# Tuning a minibinder against a DUF4926 domain-containing protein

The target is a DUF4926 domain-containing protein from Bacillota, possibly one domain of it: MSFIELDTVVILKDYPNEGLKKGDIGVVVSVHTVPNEAYEIEFVDDEGKTKSIIVLEPHEIEKYVG

The starting binder has 83 residues: MSSLLRSSRFRRLLRRVIAVVPIIIKKGGEPDDEKNAAVIEKIIDEMSDEEIDAAIEYFREELSPKHFEKLLRVVNRVKARRQ

Here is the predicted structure of the unmutated complex.
């Protein structure tokens, strides 16, 4: 299991329909293992309000190192 | 700290602060800059005193000492207003 809840991650490509760009930072909401390893990730706007929550696979994200 | 971390409400509020701090830093800002502090304070204002204390302990372990001290200044302003 690559990530756990509350980990910060960065996305490795753009998600234009979500208004997200490569390098945007999100936080793991939950971890899924069925049918495959996947992560619910929350992104916030500049005001700290939820912008979107999307499900991504491990290869689409990387652990954020500040 | 462990009982509050089981609270879905607390985790949601905590996640918002967790998410916004790296965004501020990535843009070259600091948590205690006026505009950035206002954003953080708005989220912290939704927390109880017990939730605030739990959040402080989480960030003490997760942030660099420099960033933790700046975050703590912001959090303490909220706590002071509640006096």

## The site

The binder starts with helix 2 laid across the target's strands. Binder Arg15, Ile18, Ala19 and Pro22 cover a largely hydrophobic surface made of target Leu6, Ile25, Val27, Val29, Val44 and Tyr64. Around it, binder Arg11, Arg15 and Lys27 form salt bridges with target Glu5, Glu42 and Asp46, respectively. Helix 3 meets the target loop carrying Glu47, Gly48 and Lys49.

Every structure and outcome here comes from computational prediction, not from an assay. Each design applies swaps to the reference, meaning the best binder so far, and is compared with it.

## Design 1: p.Arg16Trp, p.Val39Asp, p.Ile43Val

Binder Arg16 hydrogen-bonds to the backbone of target Gly48, which binder Ile43 grazes, while binder Val39 rests on target Glu47. The modelled interface deteriorates sharply, leaving no reliable binding arrangement. Tryptophan may be unable to replace arginine's long, flexible hydrogen-bond donor, and aspartate could repel target Glu47.

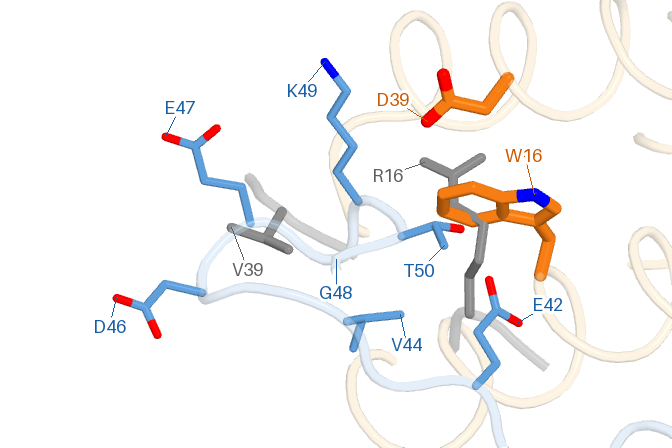
Swaps p.Arg16Trp and p.Val39Asp near target Glu47 and Gly48, with old side chains gray, new ones orange and target residues blue. Each close-up shows one of several predicted models, with close polar atoms joined by dashes; the description keeps to bonds found in a majority of the models.

## Design 2: p.Glu30Ser, p.Val39Ile, p.Tyr58His

Binder Glu30 has no stable target partner, Val39 lies against target Glu47, and Tyr58 against target Leu6. This design outperforms the start in silico by a wide margin and becomes the reference.

Binder Ile39 keeps its partner, while His58 only brushes target Leu6 and Thr8. Binder Leu14 gains target Leu6 as Arg15 leaves it, and binder Ile23 and Lys26 gain target Ile25. Helix 2 may sit better, though no single swap can be credited.

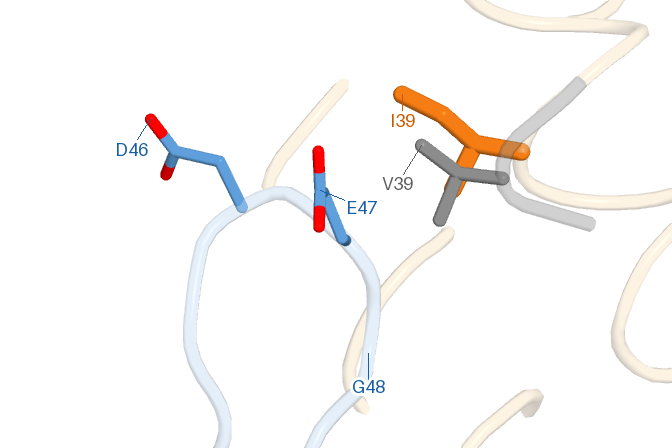
Swap p.Val39Ile beside target Asp46, Glu47 and Gly48.

## Design 3: p.Ala19Leu, p.Ile23Leu, p.Val75Ile

Binder Ala19 contacts target Val44, Ile23 contacts target Ile25, and Val75 has no lasting partner. The combination is computed to be strongly unfavorable.

Binder Leu19 reaches further, adding target Ile25, Gly26 and Val27, but Leu23 makes only glancing contact. Binder Val20 and Ile39 also release target Gly48 and Glu47, so losses along that loop may outweigh the central gain.

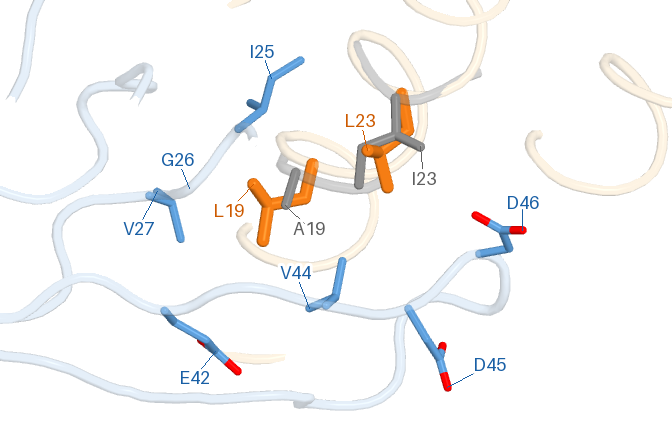
Swaps p.Ala19Leu and p.Ile23Leu near target Ile25, Val27 and Val44.

## Design 4: p.Arg15Glu, p.Val20Ala, p.Lys27Val, p.Ile43Thr

Binder Arg15 lies across target Val27 and Val29 and pairs with target Glu42; binder Lys27 pairs with target Asp46. Binder Val20 meets target Gly48, and Ile43 skims the same loop. The design underperforms badly in silico, with no dependable placement. The swaps remove partners for both target acids and put a negative charge near target Glu42, a plausible cause.

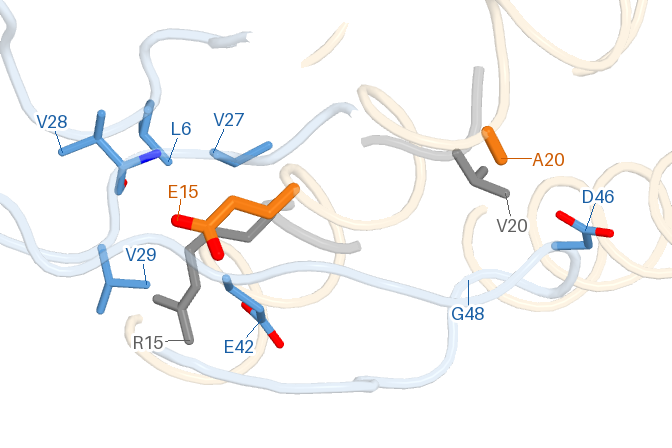
Swaps p.Arg15Glu and p.Val20Ala, laid onto the earlier design's pose, near target Val27, Glu42 and Gly48.

## Design 5: p.Leu14Tyr, p.Arg16Leu, p.Ile25Val, p.Lys42Glu

Binder Leu14 touches target Leu6, Arg16 bonds to the target Gly48 backbone, Ile25 has no steady partner, and Lys42 sits near the like-charged target Lys49. The result is computed to be very unfavorable, and the complex is left uncertain. Any relief of repulsion may be outweighed by the other swaps; leucine's side chain, for instance, cannot donate a hydrogen bond.

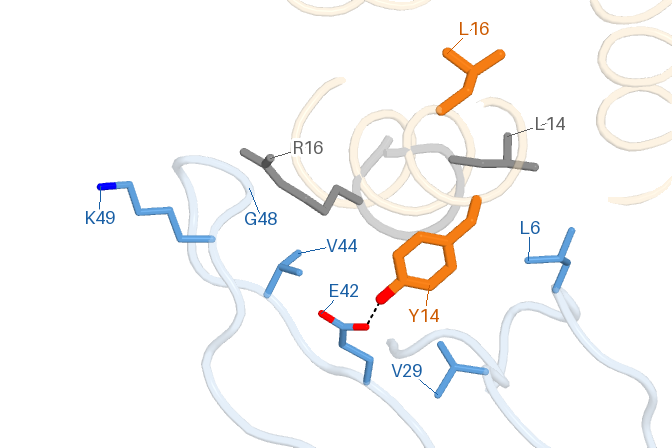
Swaps p.Leu14Tyr and p.Arg16Leu near target Leu6 and Gly48.

## Design 6: p.Ile18Val, p.Ile43Val

Binder Ile18 spans target Leu6 and Val27, while Ile43 lightly touches target Glu47 and Gly48. Each swap removes one methylene group, and the modelled interface deteriorates greatly.

Binder Val18 keeps target Val27 but loses Leu6. Despite new contacts elsewhere, binder Arg15 also slips off target Val27, and Lys26 loses its hydrogen bond to target Gly23. Valine may be too short at position 18, although Val43 could contribute.

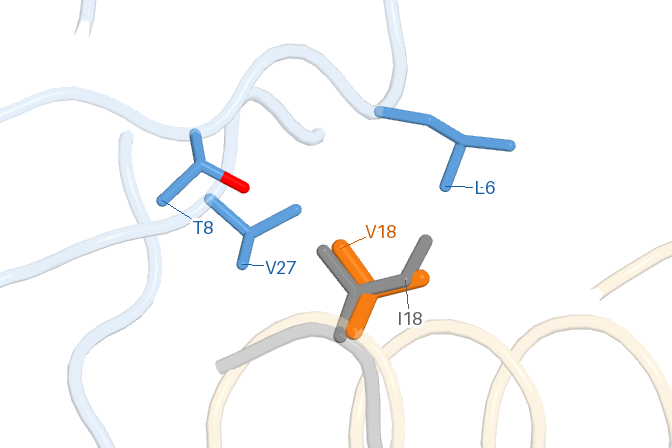
Swap p.Ile18Val among target Leu6, Thr8 and Val27.

## Design 7: p.Leu5Tyr, p.Leu14Asn, p.Lys27Val

Binder Leu5 grazes target Leu6, Leu14 sits firmly against it, and Lys27 pairs with target Asp46. In silico, this design severely underperforms and finds no convincing position. Polar asparagine is probably a poor neighbor for target Leu6, and valine cannot form the salt bridge.

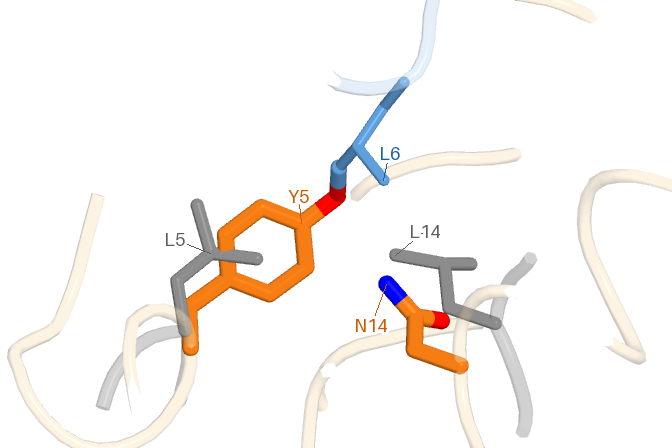
Swaps p.Leu5Tyr and p.Leu14Asn around target Leu6.

## Design 8: p.Ala19Ile, p.Ile23Met

Binder Ala19 reaches only target Val44, and Ile23 rests on target Ile25. The modelled interface improves, and both swaps enter the reference.

Binder Ile19 spreads over target Ile25, Gly26, Val27, Glu42, Phe43 and Val44, while Met23 moves to target Val44. Binder Ile18 and His58 also engage target Thr8. Isoleucine probably fills space that alanine left empty. Leucine also extended this contact in design 3, however, so shape and neighboring residues seem to matter alongside size.

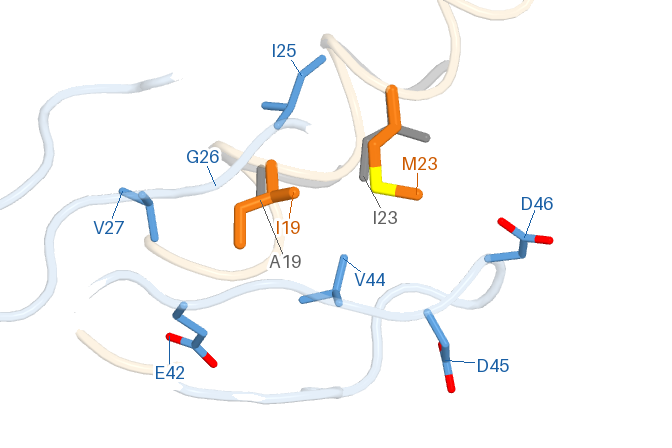
Swaps p.Ala19Ile and p.Ile23Met over target Ile25, Val27, Glu42 and Val44.

## Design 9: p.Ile18His, p.Lys26Thr, p.Ile39His

Binder Ile18 covers target Leu6, Thr8 and Val27. Binder Lys26 lies along target Ile25 and bonds to the target Gly23 backbone, and Ile39 meets target Glu47. These swaps are computed to be highly unfavorable, yielding no trustworthy complex. Histidine's polar ring may fit the hydrophobic surface poorly, and threonine lacks lysine's reach.

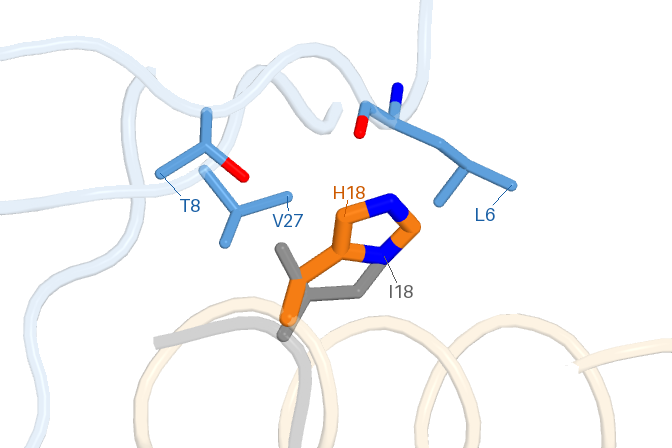
Swap p.Ile18His near target Leu6, Thr8 and Val27.

## Design 10: p.Leu14Tyr, p.Pro22Glu

Binder Leu14 contacts target Leu6, and Pro22 contacts target Ile25 and Tyr64. A large deterioration of the modelled interface follows.

Both new residues keep those partners, yet binder Ile18 loses target Leu6, Thr8 and Val27. The swaps flank it on the same helical face, so either might lift it away. A swap can preserve its own contacts while disturbing a neighbor's.

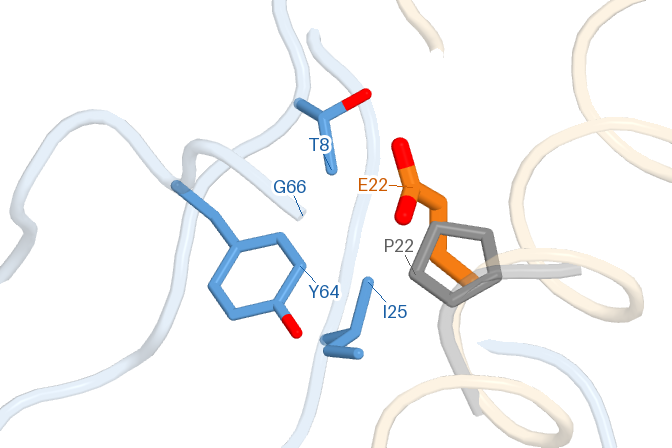
Swap p.Pro22Glu near target Thr8, Ile25 and Tyr64.

## Design 11: p.Pro22Met, p.Ile56Ala, p.Leu63Val, p.Lys70Gln

Binder Pro22 sits on target Ile25 and Tyr64; binder Ile56, Leu63 and Lys70 have no consistent target contact. The set is computed to be favorable and becomes the reference.

Binder Met22 bridges target Thr8 and Tyr64, and Val63 grazes target Gly66. Binder Lys26 gains target Val10 and Tyr64, Met23 trades target Val44 for Ile25, and Ile18 and His58 release target Thr8. Flexible, nonpolar methionine plausibly suits this edge, but its effect is not isolated.

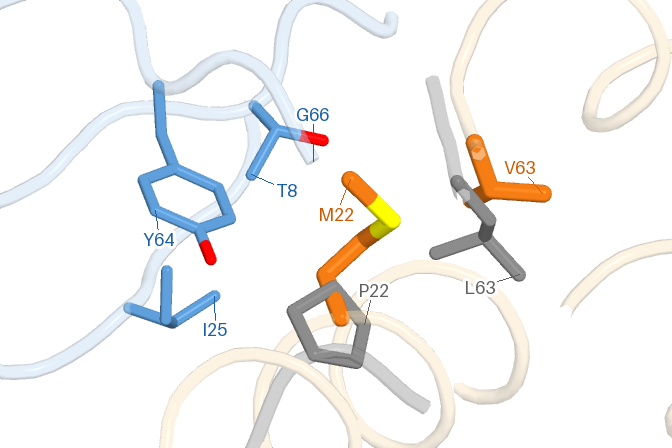
Swaps p.Pro22Met and p.Leu63Val near target Thr8, Tyr64 and Gly66.

## Design 12: p.Arg11Glu, p.Ile19Phe, p.Lys26His, p.Ile43Val

Binder Arg11 pairs with target Glu5, Ile19 fills the center, Lys26 spans target Val10, Gly23, Ile25 and Tyr64, and Ile43 brushes target Gly48. The design heavily underperforms the reference in silico.

Binder His26 retains much of its contact, but Glu11 and Val43 have no steady partners, and Phe19 holds only target Val44. Binder Arg15 and Arg16 lose their bonds to target Glu42 and Gly48. The rigid ring at position 19 may prop the helix up.

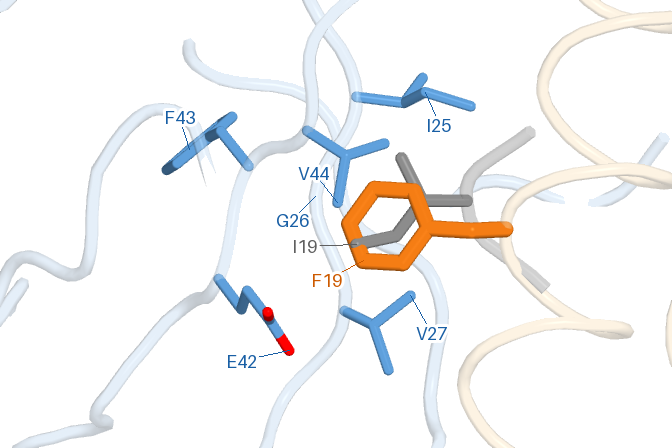
Swap p.Ile19Phe over target Val27, Glu42 and Val44.

## Design 13: p.Ile19Leu, p.Met23Leu

Binder Ile19 covers target Gly26, Val27 and Glu42 through Val44, while Met23 touches target Ile25. Here the modelled interface deteriorates.

Binder Leu19 exchanges target Phe43 for Ile25, and Ile18 loses target Val27. As in design 3, Leu23 merely skims the target, suggesting that its branched shape sits poorly here.

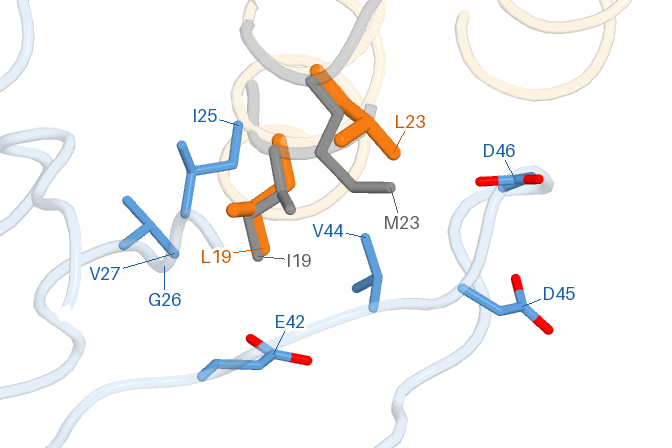
Swaps p.Ile19Leu and p.Met23Leu near target Ile25, Val44 and Asp46.

## Design 14: p.Ile19Tyr, p.Lys26Ile, p.Glu62Asp

Binder Ile19 occupies the center, and Lys26 lies between target Val10, Gly23, Ile25 and Tyr64. Binder Glu62 forms a salt bridge with target Lys63 and a backbone hydrogen bond with target Gly66. The computed outcome is markedly unfavorable.

Binder Tyr19 bonds to the target Val44 backbone but, like phenylalanine, loses much of the central packing. Binder Ile26 keeps only target Tyr64. Binder Asp62 retains its bonds but approaches the like-charged target Asp7. Each could contribute.

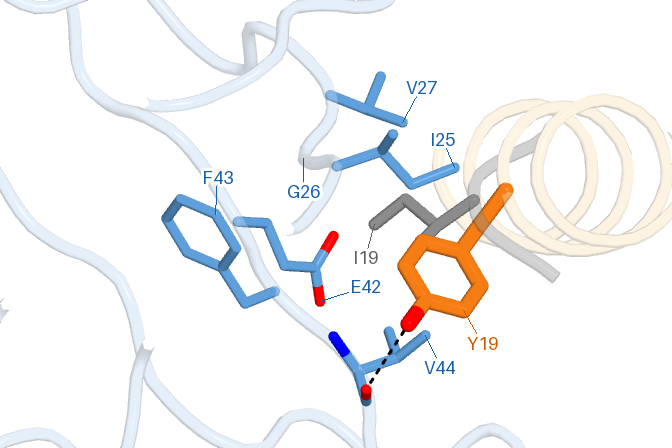
Swap p.Ile19Tyr near target Ile25, Val27 and Val44.

## Design 15: p.Ile18Lys, p.Met22Pro, p.Met23Ile, p.Ile39Val

Binder Ile18 contacts target Leu6 and Val27, Met22 target Thr8 and Tyr64, Met23 target Ile25, and Ile39 target Glu47. The design falls far behind, underperforming in silico.

Binder Lys18 gains a backbone hydrogen bond with target Thr8 but loses target Val27, and may bring charge too near the hydrophobic surface. The other swaps restore starting residues, undoing parts of earlier advances: binder Val39 loosens, and Lys26 leaves target Val10 and Tyr64.

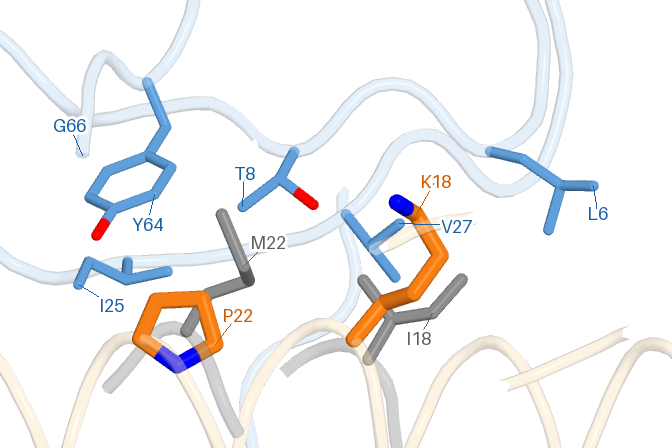
Swaps p.Met22Pro and p.Ile18Lys near target Leu6, Thr8, Val27 and Tyr64.

## Design 16: p.Val20His, p.Ile43Leu

Binder Val20 and Ile43 both graze target Gly48, and Val20 also brushes target Val44. The modelled interface deteriorates steeply.

Binder His20 presses on target Gly48, but Leu43 loses contact, Ile39 leaves target Glu47, and Ile19 leaves target Phe43. Histidine may crowd the loop, or leucine may alter packing between the binder's helices.

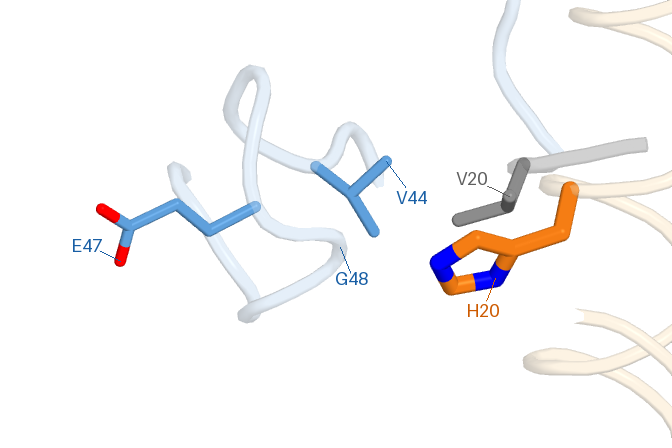
Swap p.Val20His beside target Val44, Glu47 and Gly48.

## Design 17: p.Ile19Leu, p.Met23Lys

Binder Ile19 sits on the central strands and Met23 on target Ile25. The pair is computed to be roughly neutral, so the reference stays.

Binder Lys23 keeps target Ile25 while adding a hydrogen bond to the target Val44 backbone and a salt bridge with target Asp46. Design 13 differs only at this position, so lysine is predicted to beat leucine here, probably because its carbon chain packs while its charged tip finds partners.

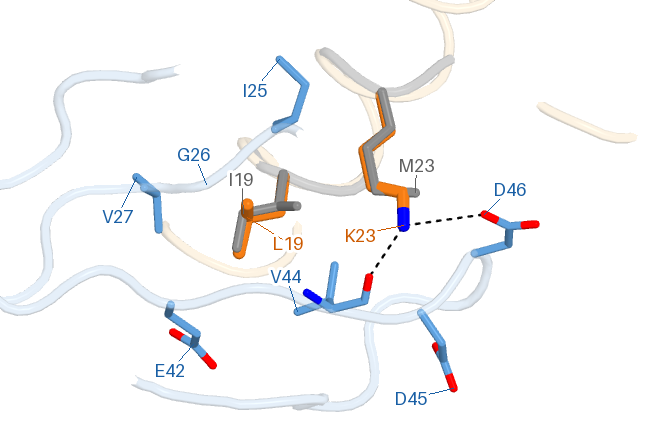
Swaps p.Ile19Leu and p.Met23Lys near target Ile25, Val44 and Asp46.

## Design 18: p.Ile19Leu, p.Met22Arg, p.Asp45Glu

Binder Ile19 covers the center, Met22 bridges target Thr8 and Tyr64, and Asp45 has no stable partner. This design underperforms the reference in silico.

Binder Arg22 keeps target Tyr64 and hydrogen-bonds to target Thr8. However, binder Lys26 loses target Val10, Glu62 loses target Gly66, and Ile18 again loses target Val27 alongside Leu19. The new bond may not repay these losses.

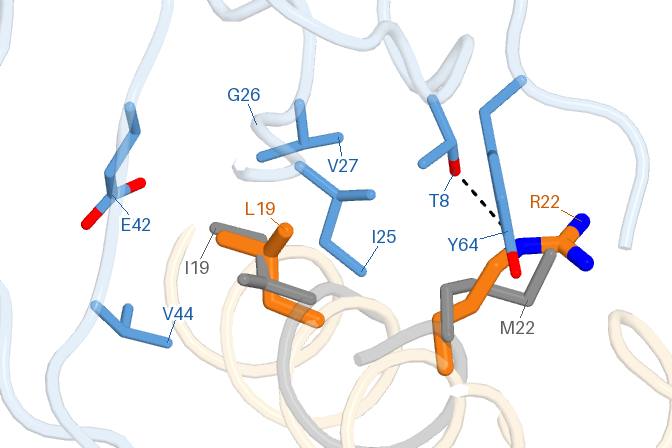
Swaps p.Ile19Leu and p.Met22Arg near target Thr8, Val27 and Tyr64.

## The final reference

Design 11 is best overall, carrying the swaps from designs 2, 8 and 11. It far outperforms the start in silico, and its interface is confidently predicted.

Its sequence is: MSSLLRSSRFRRLLRRVIIVVMMIIKKGGSPDDEKNAAIIEKIIDEMSDEEIDAAAEHFREEVSPKHFEQLLRVVNRVKARRQ

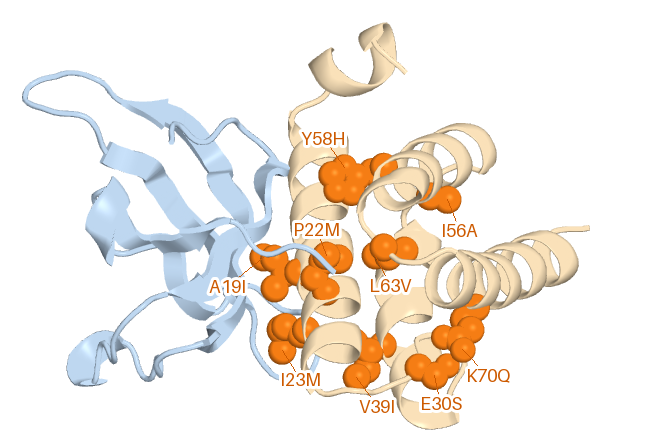
The final complex, with the target pale blue, the binder pale orange and side chains that differ from the start as orange spheres.

## What this target wants from a binder

The predictions favor a helix with a closely fitted aliphatic face: binder Leu14 on target Leu6, Ile18 across target Leu6 and Val27, and Ile19 between target Val27 and Val44. Methionine at binder position 22 suits target Thr8 and Tyr64. Position 23 favors a long, unbranched side chain over target Ile25, either methionine or, alongside Leu19, lysine.

Around this core, they favor long basic side chains: binder Arg11 and Arg15 for target Glu5 and Glu42, Arg16 for the target Gly48 backbone, and Lys26 along target Ile25 and Tyr64. Binder Ile39 against target Glu47 and Glu62 against target Lys63 complete the interface.

They disfavor aromatic rings at binder position 19, shorter or polar residues at 18, leucine at 23, and acids at 11 or 15. Designs replacing binder Leu14, Lys27 or Ile43 also fare poorly. Since every design combines swaps, these preferences are mostly inferences from patterns across designs.